Antibody design against a helix-turn-helix transcriptional regulator from Eubacteriales

The site on this Eubacteriales helix-turn-helix regulator posed a problem of mixed chemistry. Acidic and basic side chains lay close together on short helices and loops, with a few hydrophobic residues among them. An antibody had to cover that surface while finding partners for the polar groups it took away from water.

Target sequence: MISYKPLWKLLIDHNMTKTDLQRAIKCSSNTIGKMTRGETISMKNLIEICELFNCQLSDIAIIENDKKIIEND

Starting antibody Fv: VH: QVQLQESGPGLVEPSGTLSLTCAVSGGSFSKFTLWTWVRQTPGTGLEWIGEIQLRRDPSYNPSLKSRVTISVDKSKNQFSLKLSSVIAADTAAYYCARIGLGLDAEHYWGQGTLVTVSS VL: DIQMTQSPSSLSASVGDRVSITCRASQNINKDLNWYQQKPGKAPKLLINAASNLQSGVPSRVSGSGSGTDFTLTISSLQSEDFATYYCQQYLNPPLTFGQGTKVEIK

Backbone model:
Amino acid sequence: MISYKPLWKLLIDHNMTKTDLQRAIKCSSNTIGKMTRGETISMKNLIEICELFNCQLSDIAIIENDKKIIEND
Amino acid sequence: QVQLQESGPGLVEPSGTLSLTCAVSGGSFSKFTLWTWVRQTPGTGLEWIGEIQLRRDPSYNPSLKSRVTISVDKSKNQFSLKLSSVIAADTAAYYCARIGLGLDAEHYWGQGTLVTVSS
Amino acid sequence: DIQMTQSPSSLSASVGDRVSITCRASQNINKDLNWYQQKPGKAPKLLINAASNLQSGVPSRVSGSGSGTDFTLTISSLQSEDFATYYCQQYLNPPLTFGQGTKVEIK
């Protein structure tokens, strides 16, 4: 199970909204919706987010198994 | 401070190509800015033409997409607009703008330039 | 395309008046709405982004509210420099679209 909580924190740090992200990487509103619901998206989209923020995949998403392992940030 | 200045011919023949350049000073291209063209006709209001950002394909208004090209010349710190096959309805004031992404990001507009399509 | 409809098209007001301009989107745009002010012969000036976020250098008498489809720009005490045309603009989805404008004139 994938979580984009690191990405949402990164947007807050940049004072950006999800719409700002969508415009910056030119993804569909469906892609933003998938991330909001914790669903998988294409590797291309993940790479583009990492290039935007000059970061690594682990900086924007984490893998959670049957239940959340770390929730206390 | 960031300043934008549109330049190009103010008169274009019907069926010709409208060509404008926006020179940017006091700032540089970044991944967090969008470079935008907007036009305004008397009485019809504002129309978004399209936008481009560093190293990505432009986005265009579908109503103009077949005729419009926006491009960046990073070495000259400029971006441009080309609109082909112009008609009288393309007569407008054309504005370039630098749109920062984020709630506190700054937005800058050029002074605008009138382009007339002679009929 | 998302259509933006402003009301009223024009209004006449005096210095000190409270004025409100409404903007309606043809579909839910969350809070992805800008308000611009434009004076004759000048480029539009951004007043508010994200429906309610006041831009630096914009006087506190200017405010914005709303979300979803219905948005309002309010000037609580009109000043001489506020006589202008105001536009809303959505930025949720391309093409980005503007309202038709509201002209605020001296009574």
């Amino acid at each position: 199970m994938i979580s984009y909580k690191p990405l949402w924190k990164l947007l807050i740090d940049h004072n950006m909204t999800k719409t700002d992200l969508q415009r910056a990487i030119k993804c569909s509103s469906n892609t933003i919706g998938k991330m909001t619901r914790g669903e998988t998206i294409s590797m291309k989209n993940l790479i583009e987010i990492c290039e935007l923020f000059n970061c690594q995949l682990s900086d924007i998403a984490i893998i959670e198994n049957d239940k959340k392992i770390i929730e206390n940030d | 401070q960031v300043q934008l200045q549109e330049s190009g011919p103010g008169l274009v023949e019907p069926s010709g190509t409208l060509s404008l350049t926006c020179a940017v000073s006091g700032g540089s291209f970044s991944k967090f800015t969008l470079w935008t063209w907007v036009r305004q006709t008397p009485g019809t209001g504002l129309e978004w033409i399209g936008e481009i950002q560093l190293r990505r394909d432009p986005s265009y208004n579908p109503s103009l997409k077949s005729r419009v090209t926006i491009s960046v010349d990073k070495s000259k710190n400029q971006f441009s607009l080309k609109l082909s096959s112009v008609i009288a309805a393309d007569t407008a004031a054309y504005y370039c703008a630098r749109i920062g992404l984020g709630l506190d990001a700054e937005h800058y507009w050029g002074q605008g330039t009138l382009v007339t399509v002679s009929s | 395309d998302i259509q933006m409809t402003q009301s009223p098209s024009s209004l006449s007001a005096s210095v000190g008046d409270r004025v409100s301009i409404t903007c309606r989107a043809s579909q839910n745009i969350n809070k992805d709405l800008n308000w611009y002010q434009q004076k004759p012969g000048k480029a539009p000036k951004l007043l508010i982004n994200a429906a309610s976020n006041l831009q630096s250098g914009v006087p506190s008498r200017v405010s914005g509210s709303g979300s979803g489809t219905d948005f309002t720009l309010t000037i609580s005490s009109l000043q001489s420099e506020d006589f202008a045309t105001y536009y809303c603009q959505q930025y949720l989805n391309p093409p980005l679209t503007f309202g038709q404008g509201t002209k605020v004139e001296i009574k």

All structures and outcomes here were computed, and none was measured. Antibody residues are marked HC (heavy chain) or LC (light chain) and numbered sequentially along each chain; unmarked residues belong to the target. Each design was built on and compared with the template, meaning the best design up to that point.

In the starting model, HC Phe32 lay against the target's His14, Met16, Leu52 and Phe53, while HC Leu34 and HC Glu51 met Arg23. CDR-H2 reached the backbone of Ala24, CDR-H3 ran along Asn15 and Asp20, and the light chain touched Thr19.

Design 1. With HC Gly102Tyr and HC Asp104Ser, the antibody was predicted to bind worse. In the template, the HC Gly102 backbone hydrogen-bonded to Asp20 and HC Asp104 to Asn15. The variant could not be placed reliably, so its contacts were unknown. A ring may have crowded the loop, or serine may have served Asn15 poorly. Neither swap was kept.

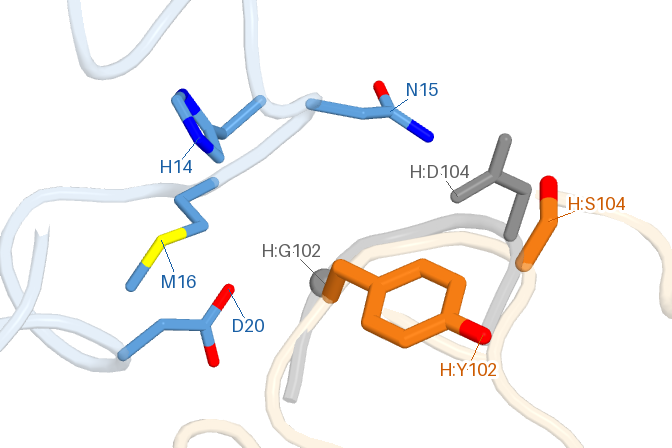
HC Gly102Tyr and HC Asp104Ser near the target's His14, Asn15, Met16 and Asp20, with old side chains gray, new ones orange and target residues blue. Dashes in these pictures mark polar contacts in a single prediction; the description keeps to bonds found in a majority of the models.

Design 2. HC Leu34Asn with HC Gly102Glu was predicted to bind far worse, and the template stood. No trustworthy pose emerged. The first swap replaced a hydrophobic contact against Arg23 with a polar amide, and the second put an acid where the backbone had bonded to Asp20, itself an acid. Either could have been responsible.

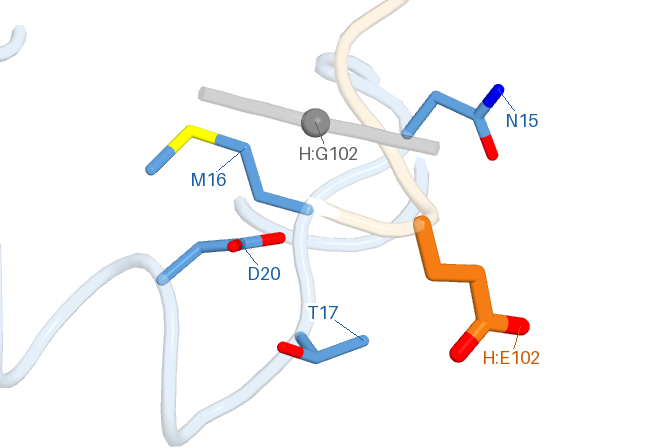
HC Gly102Glu, laid onto the template's pose, with target Asn15, Met16, Thr17 and Asp20.

Design 3. Pairing LC Asp32Gln with LC Asn93Gln gave far worse predicted binding. LC Asp32 had rested against Thr19 and hydrogen-bonded to it, whereas LC Asn93 only grazed Gln22 and Ser29. Loss of the short carboxylate beside the threonine hydroxyl was a plausible cause, but the pose was too uncertain to confirm it. Both swaps were dropped.

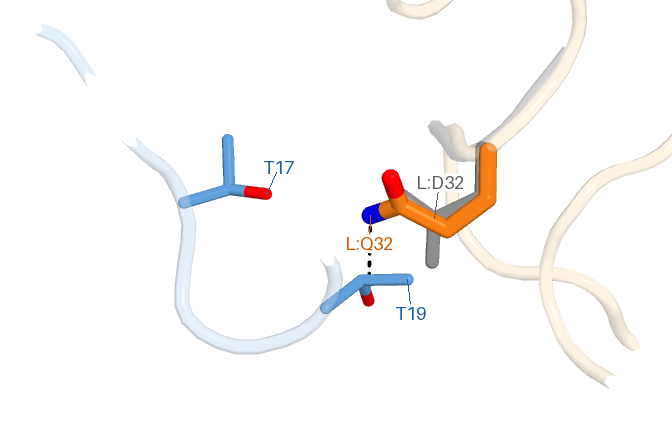
LC Asp32Gln beside target Thr17 and Thr19.

Design 4. The combination of HC Ile99Pro and LC Asn93Ser was also predicted to bind far worse and was discarded. The original residues made only glancing contacts, HC Ile99 with Arg23 and LC Asn93 with Gln22 and Ser29, so those explained little. Proline might have distorted the base of CDR-H3, though there was no dependable pose to check.

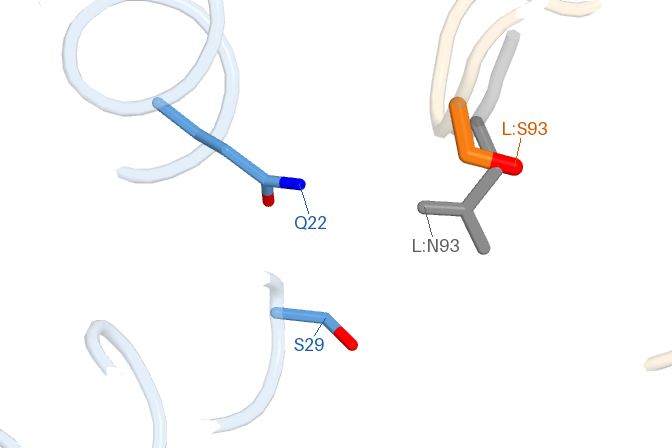
LC Asn93Ser, laid onto the template's pose, with target Gln22 and Ser29.

Design 5. HC Gln53Asn was predicted to bind far better. Asparagine, one methylene shorter, kept the hydrogen bond to the Ala24 backbone while giving up the packing against that residue. Around it, HC Glu51 gained a salt bridge to Lys26, and HC Arg55 gained bridges to the target's Glu48 and Glu51. HC Arg56 lost its bond to Ala24, and HC Leu103 its contact with Thr17. The shorter amide probably let CDR-H2 settle where its charges met their opposites. This became the template.

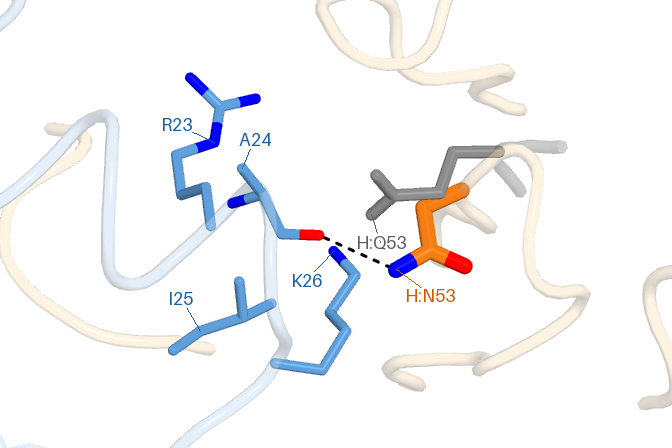
HC Gln53Asn with target Arg23, Ala24, Ile25 and Lys26.

Design 6. Together, HC Arg56Gly and HC Ala105Arg were predicted to bind better. Position 56 had no lasting target contact before or after the swap. HC Ala105 had none either, but arginine there formed a salt bridge with Asp20 and a hydrogen bond to the Asn15 backbone. HC Leu103 moved its backbone bond from Asn15 to His14, which it now also lay against, and HC Leu101 left Arg23. A long cation reaching Asp20 was the likelier source of the gain, although the swaps were not separated. Both were carried forward.

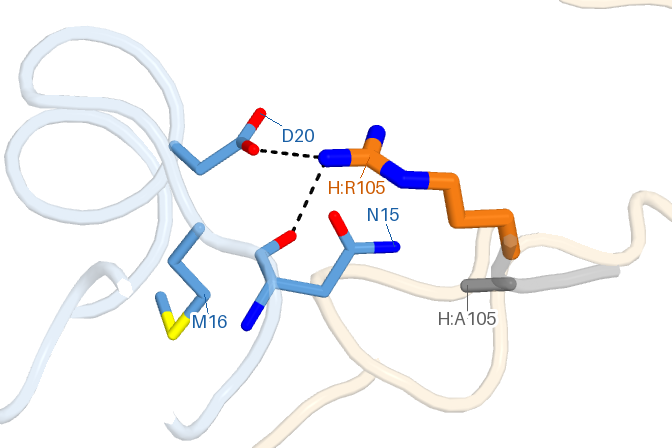
HC Ala105Arg with target Asn15, Met16 and Asp20.

Design 7. Predicted binding was worse with HC Leu101Ile. Leucine had covered both Asp20 and Ala24, while isoleucine reached only Ala24, and the pose shifted. HC Lys31 traded its bond to the backbone of the target's Glu51 for a salt bridge and lost Leu52, and HC Phe32 lost His14. Branching closer to the backbone seemed to fit this helix face less well, so leucine stayed.

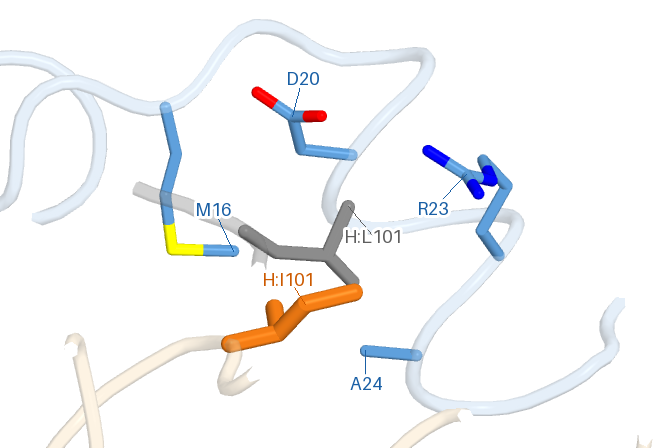
HC Leu101Ile with target Met16, Asp20, Arg23 and Ala24.

Design 8. HC Gly102His plus LC Tyr91Asp was predicted to bind worse. Where glycine had only brushed the target, histidine hydrogen-bonded to His14 and lay against it and Met16. LC Tyr91 had covered Thr19 and Arg23; aspartate formed a salt bridge to Arg23 but sat near the like charge of Asp20. LC Asp32 also lost its packing on Thr19. Repulsion and lost cover may have outweighed the new bonds, and the template was unchanged.

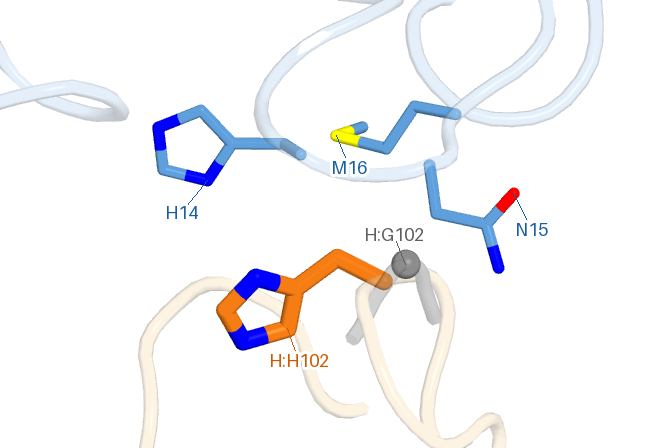
HC Gly102His with target His14, Asn15 and Met16.

Design 9. Combining HC Asn53Gln with HC Glu106Lys was predicted to bind far worse. The restored glutamine bonded to the backbone of Arg23 instead of Ala24 and leaned on Lys26, which lost its salt bridge to HC Glu51. Position 106 made no steady contact with either charge. This agreed with design 5 in favoring the shorter amide, though an indirect effect of the lysine remained possible. Neither swap was retained.

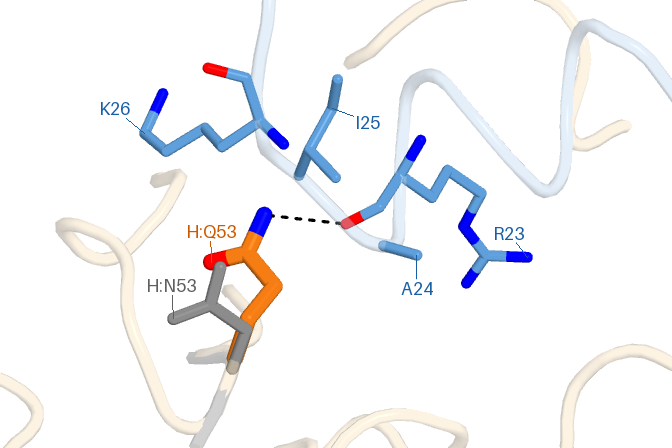
HC Asn53Gln with target Arg23, Ala24, Ile25 and Lys26.

Design 10. LC Tyr91Ser was predicted to bind worse. Serine hardly reached Thr19 and lost Arg23 altogether. Elsewhere, HC Arg55 exchanged its bridge to the target's Glu51 for a bond to the Ile25 backbone, and HC Ser59 bonded to Lys26. Taken with design 8, this suggested that the broad ring provided cover that small polar residues could not. Tyrosine remained.

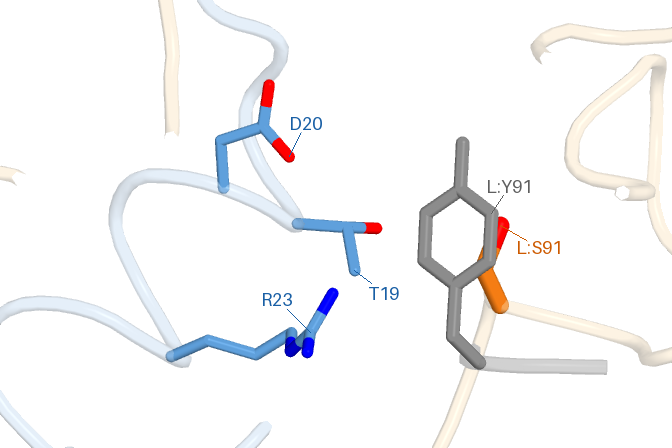
LC Tyr91Ser with target Thr19, Asp20 and Arg23.

Design 11. Far worse binding was predicted for HC Asn53Tyr, which was rejected. The ring found Leu52, but the hydrogen bond to Ala24 disappeared. HC Lys31 lost its hold on Leu52 and the target's Glu51 backbone, and the bridge from HC Glu51 to Lys26 broke, despite new bonds elsewhere to Lys26 and Gln22. Like glutamine, tyrosine appeared too large to preserve the surrounding network.

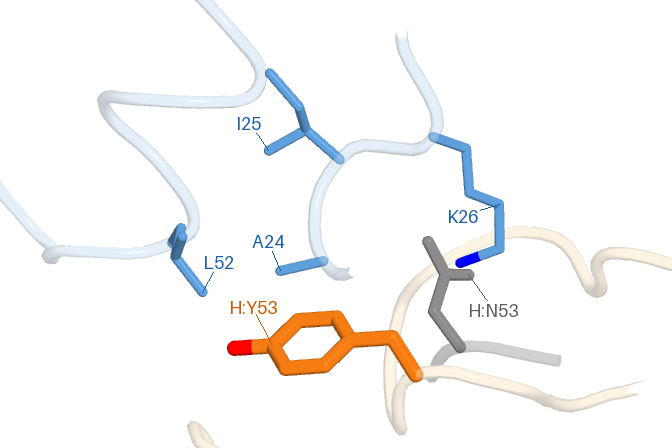
HC Asn53Tyr with target Ala24, Ile25, Lys26 and Leu52.

Design 12. HC Asp57Lys was predicted to bind about as well as the template. Aspartate had lain against Lys26, close to the like charge of Glu48. Lysine kept the Lys26 contact, formed a salt bridge with Glu48 and bonded to the backbones of Ile25 and Lys26. The contacts did not explain why this brought no gain, though exposed ion pairs often barely repay the water they displace. The swap was not adopted.

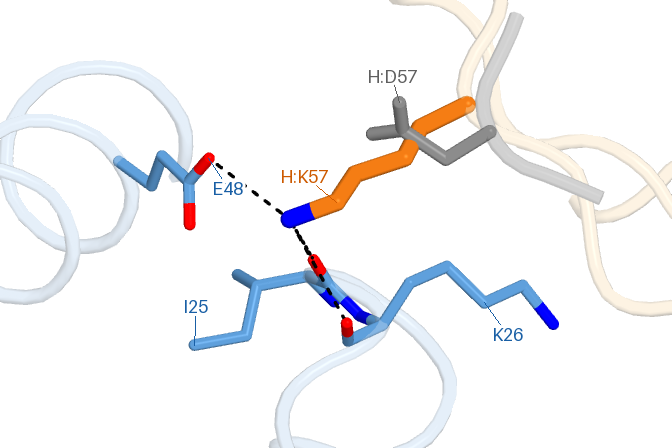
HC Asp57Lys with target Ile25, Lys26 and Glu48.

Design 13. HC Arg55Lys left predicted binding essentially unchanged. Lysine kept the salt bridge to the target's Glu51 but lost arginine's packing against Glu48, suggesting that either cation could serve here. The template kept arginine.

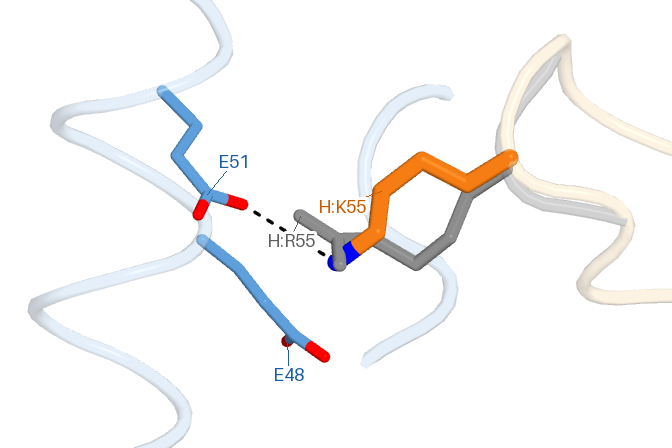
HC Arg55Lys with target Glu48 and Glu51.

Design 14. For HC Asp57Gln, predicted binding was again level with the template. Glutamine still touched Lys26 and replaced the like-charge approach to Glu48 with a hydrogen bond, while the HC Gly102 backbone bonded to Asn15. Acid, base and amide had now fared alike at position 57, implying that its charge mattered little on its own. The template stayed as it was.

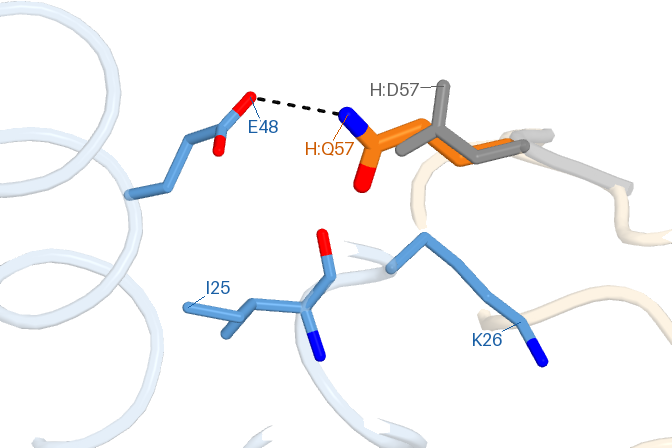
HC Asp57Gln with target Ile25, Lys26 and Glu48.

Design 15. HC Gly102Phe with HC Leu103Met was predicted to bind far worse. Phenylalanine reached His14 and Phe53, which glycine had at most brushed. Methionine still touched His14, but the backbone bond to it and the contact with Asn15 were gone. Added bulk may have pulled the CDR-H3 backbone away from its partner, although the blame could not be assigned to one swap. Both were set aside.

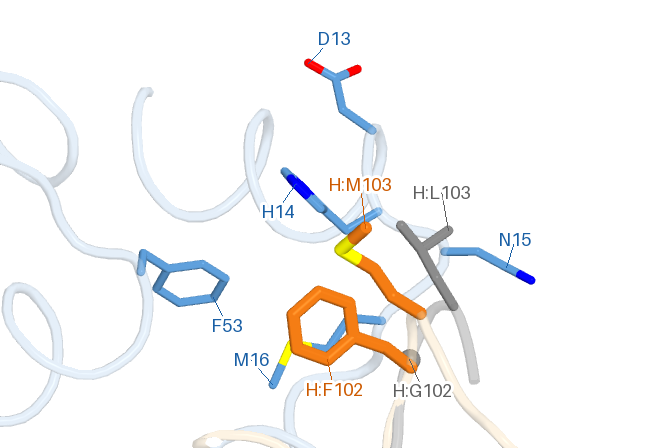
HC Gly102Phe and HC Leu103Met with target Asp13, His14, Asn15, Met16 and Phe53.

Design 16. On its own, HC Leu34Asn was predicted to bind far worse. Leucine had lain against Arg23, which asparagine scarcely touched. The pose moved, costing the HC Arg55 bridge to the target's Glu51 and the contacts of HC Ser59 with Lys26 and HC Leu101 with Asp20. Arginine's long side chain apparently needed a hydrophobic support, and this swap might have been enough to explain design 2. Leucine was retained.

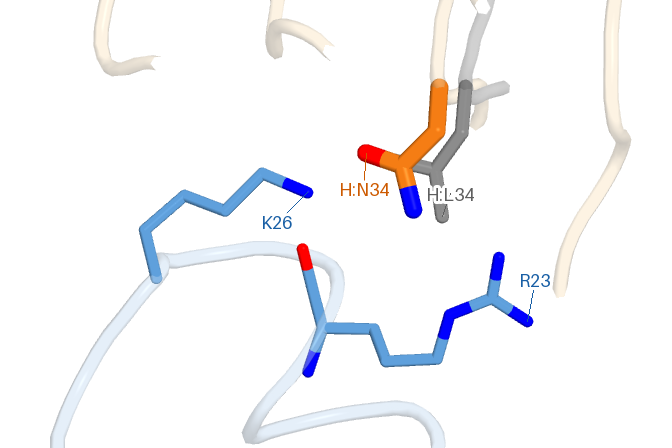
HC Leu34Asn with target Arg23 and Lys26.

Design 17. HC Thr33Gln together with HC Asp57Lys was predicted to bind better and became the template. The lysine again replaced repulsion from Glu48 with a salt bridge, bonded to the Ile25 backbone and touched Lys26, though it came near the like charge of Lys44. HC Ser59 bonded to Lys26 and HC Gly102 to Asn15, while HC Leu103 lost its Asn15 contact. Since the lysine alone had been neutral in design 12, the gain seemed to require HC Thr33Gln. Neither residue at position 33 made steady contact with the target, so any effect was presumably indirect.

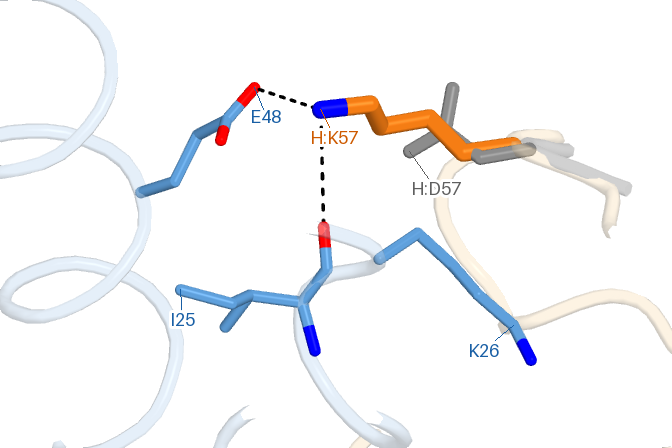
HC Asp57Lys with target Ile25, Lys26 and Glu48.

Design 17 was the best overall, with a confidently modelled interface, and was predicted to bind far better than the starting antibody. It carried five swaps: HC Thr33Gln, HC Gln53Asn, HC Arg56Gly, HC Asp57Lys and HC Ala105Arg.

Final antibody Fv: VH: QVQLQESGPGLVEPSGTLSLTCAVSGGSFSKFQLWTWVRQTPGTGLEWIGEINLRGKPSYNPSLKSRVTISVDKSKNQFSLKLSSVIAADTAAYYCARIGLGLDREHYWGQGTLVTVSS VL: DIQMTQSPSSLSASVGDRVSITCRASQNINKDLNWYQQKPGKAPKLLINAASNLQSGVPSRVSGSGSGTDFTLTISSLQSEDFATYYCQQYLNPPLTFGQGTKVEIK

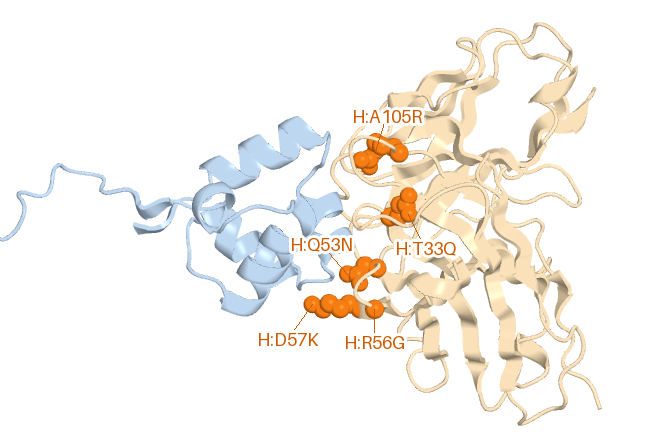
The whole final complex, with the target pale blue, the antibody pale orange and side chains that differ from the start as orange spheres.

The predictions favored a short amide at HC 53, bonded to the Ala24 backbone, with matched charges around it: HC Glu51 against Arg23 and Lys26, and a cation at HC 55 against the target's Glu51. They also favored leucine at HC 34 against Arg23, leucine at HC 101 across Asp20 and Ala24, and tyrosine at LC 91 over Thr19 and Arg23. Arginine at HC 105 facing Asp20 was supported only as part of a pair, as was lysine at the otherwise tolerant HC 57. HC Lys31, HC Phe32 and LC Asp32 completed the modelled interface but were never varied alone.

The predictions argued against larger residues at HC 53, isoleucine at HC 101, and small polar replacements at HC 34 or LC 91. Every design that replaced HC Gly102 was predicted to bind worse, always alongside a second swap, so glycine remained the cautious choice. Overall, the modelled site favored side chains sized to preserve the neighboring backbone bonds and packing, and an extra salt bridge alone did not assure a gain.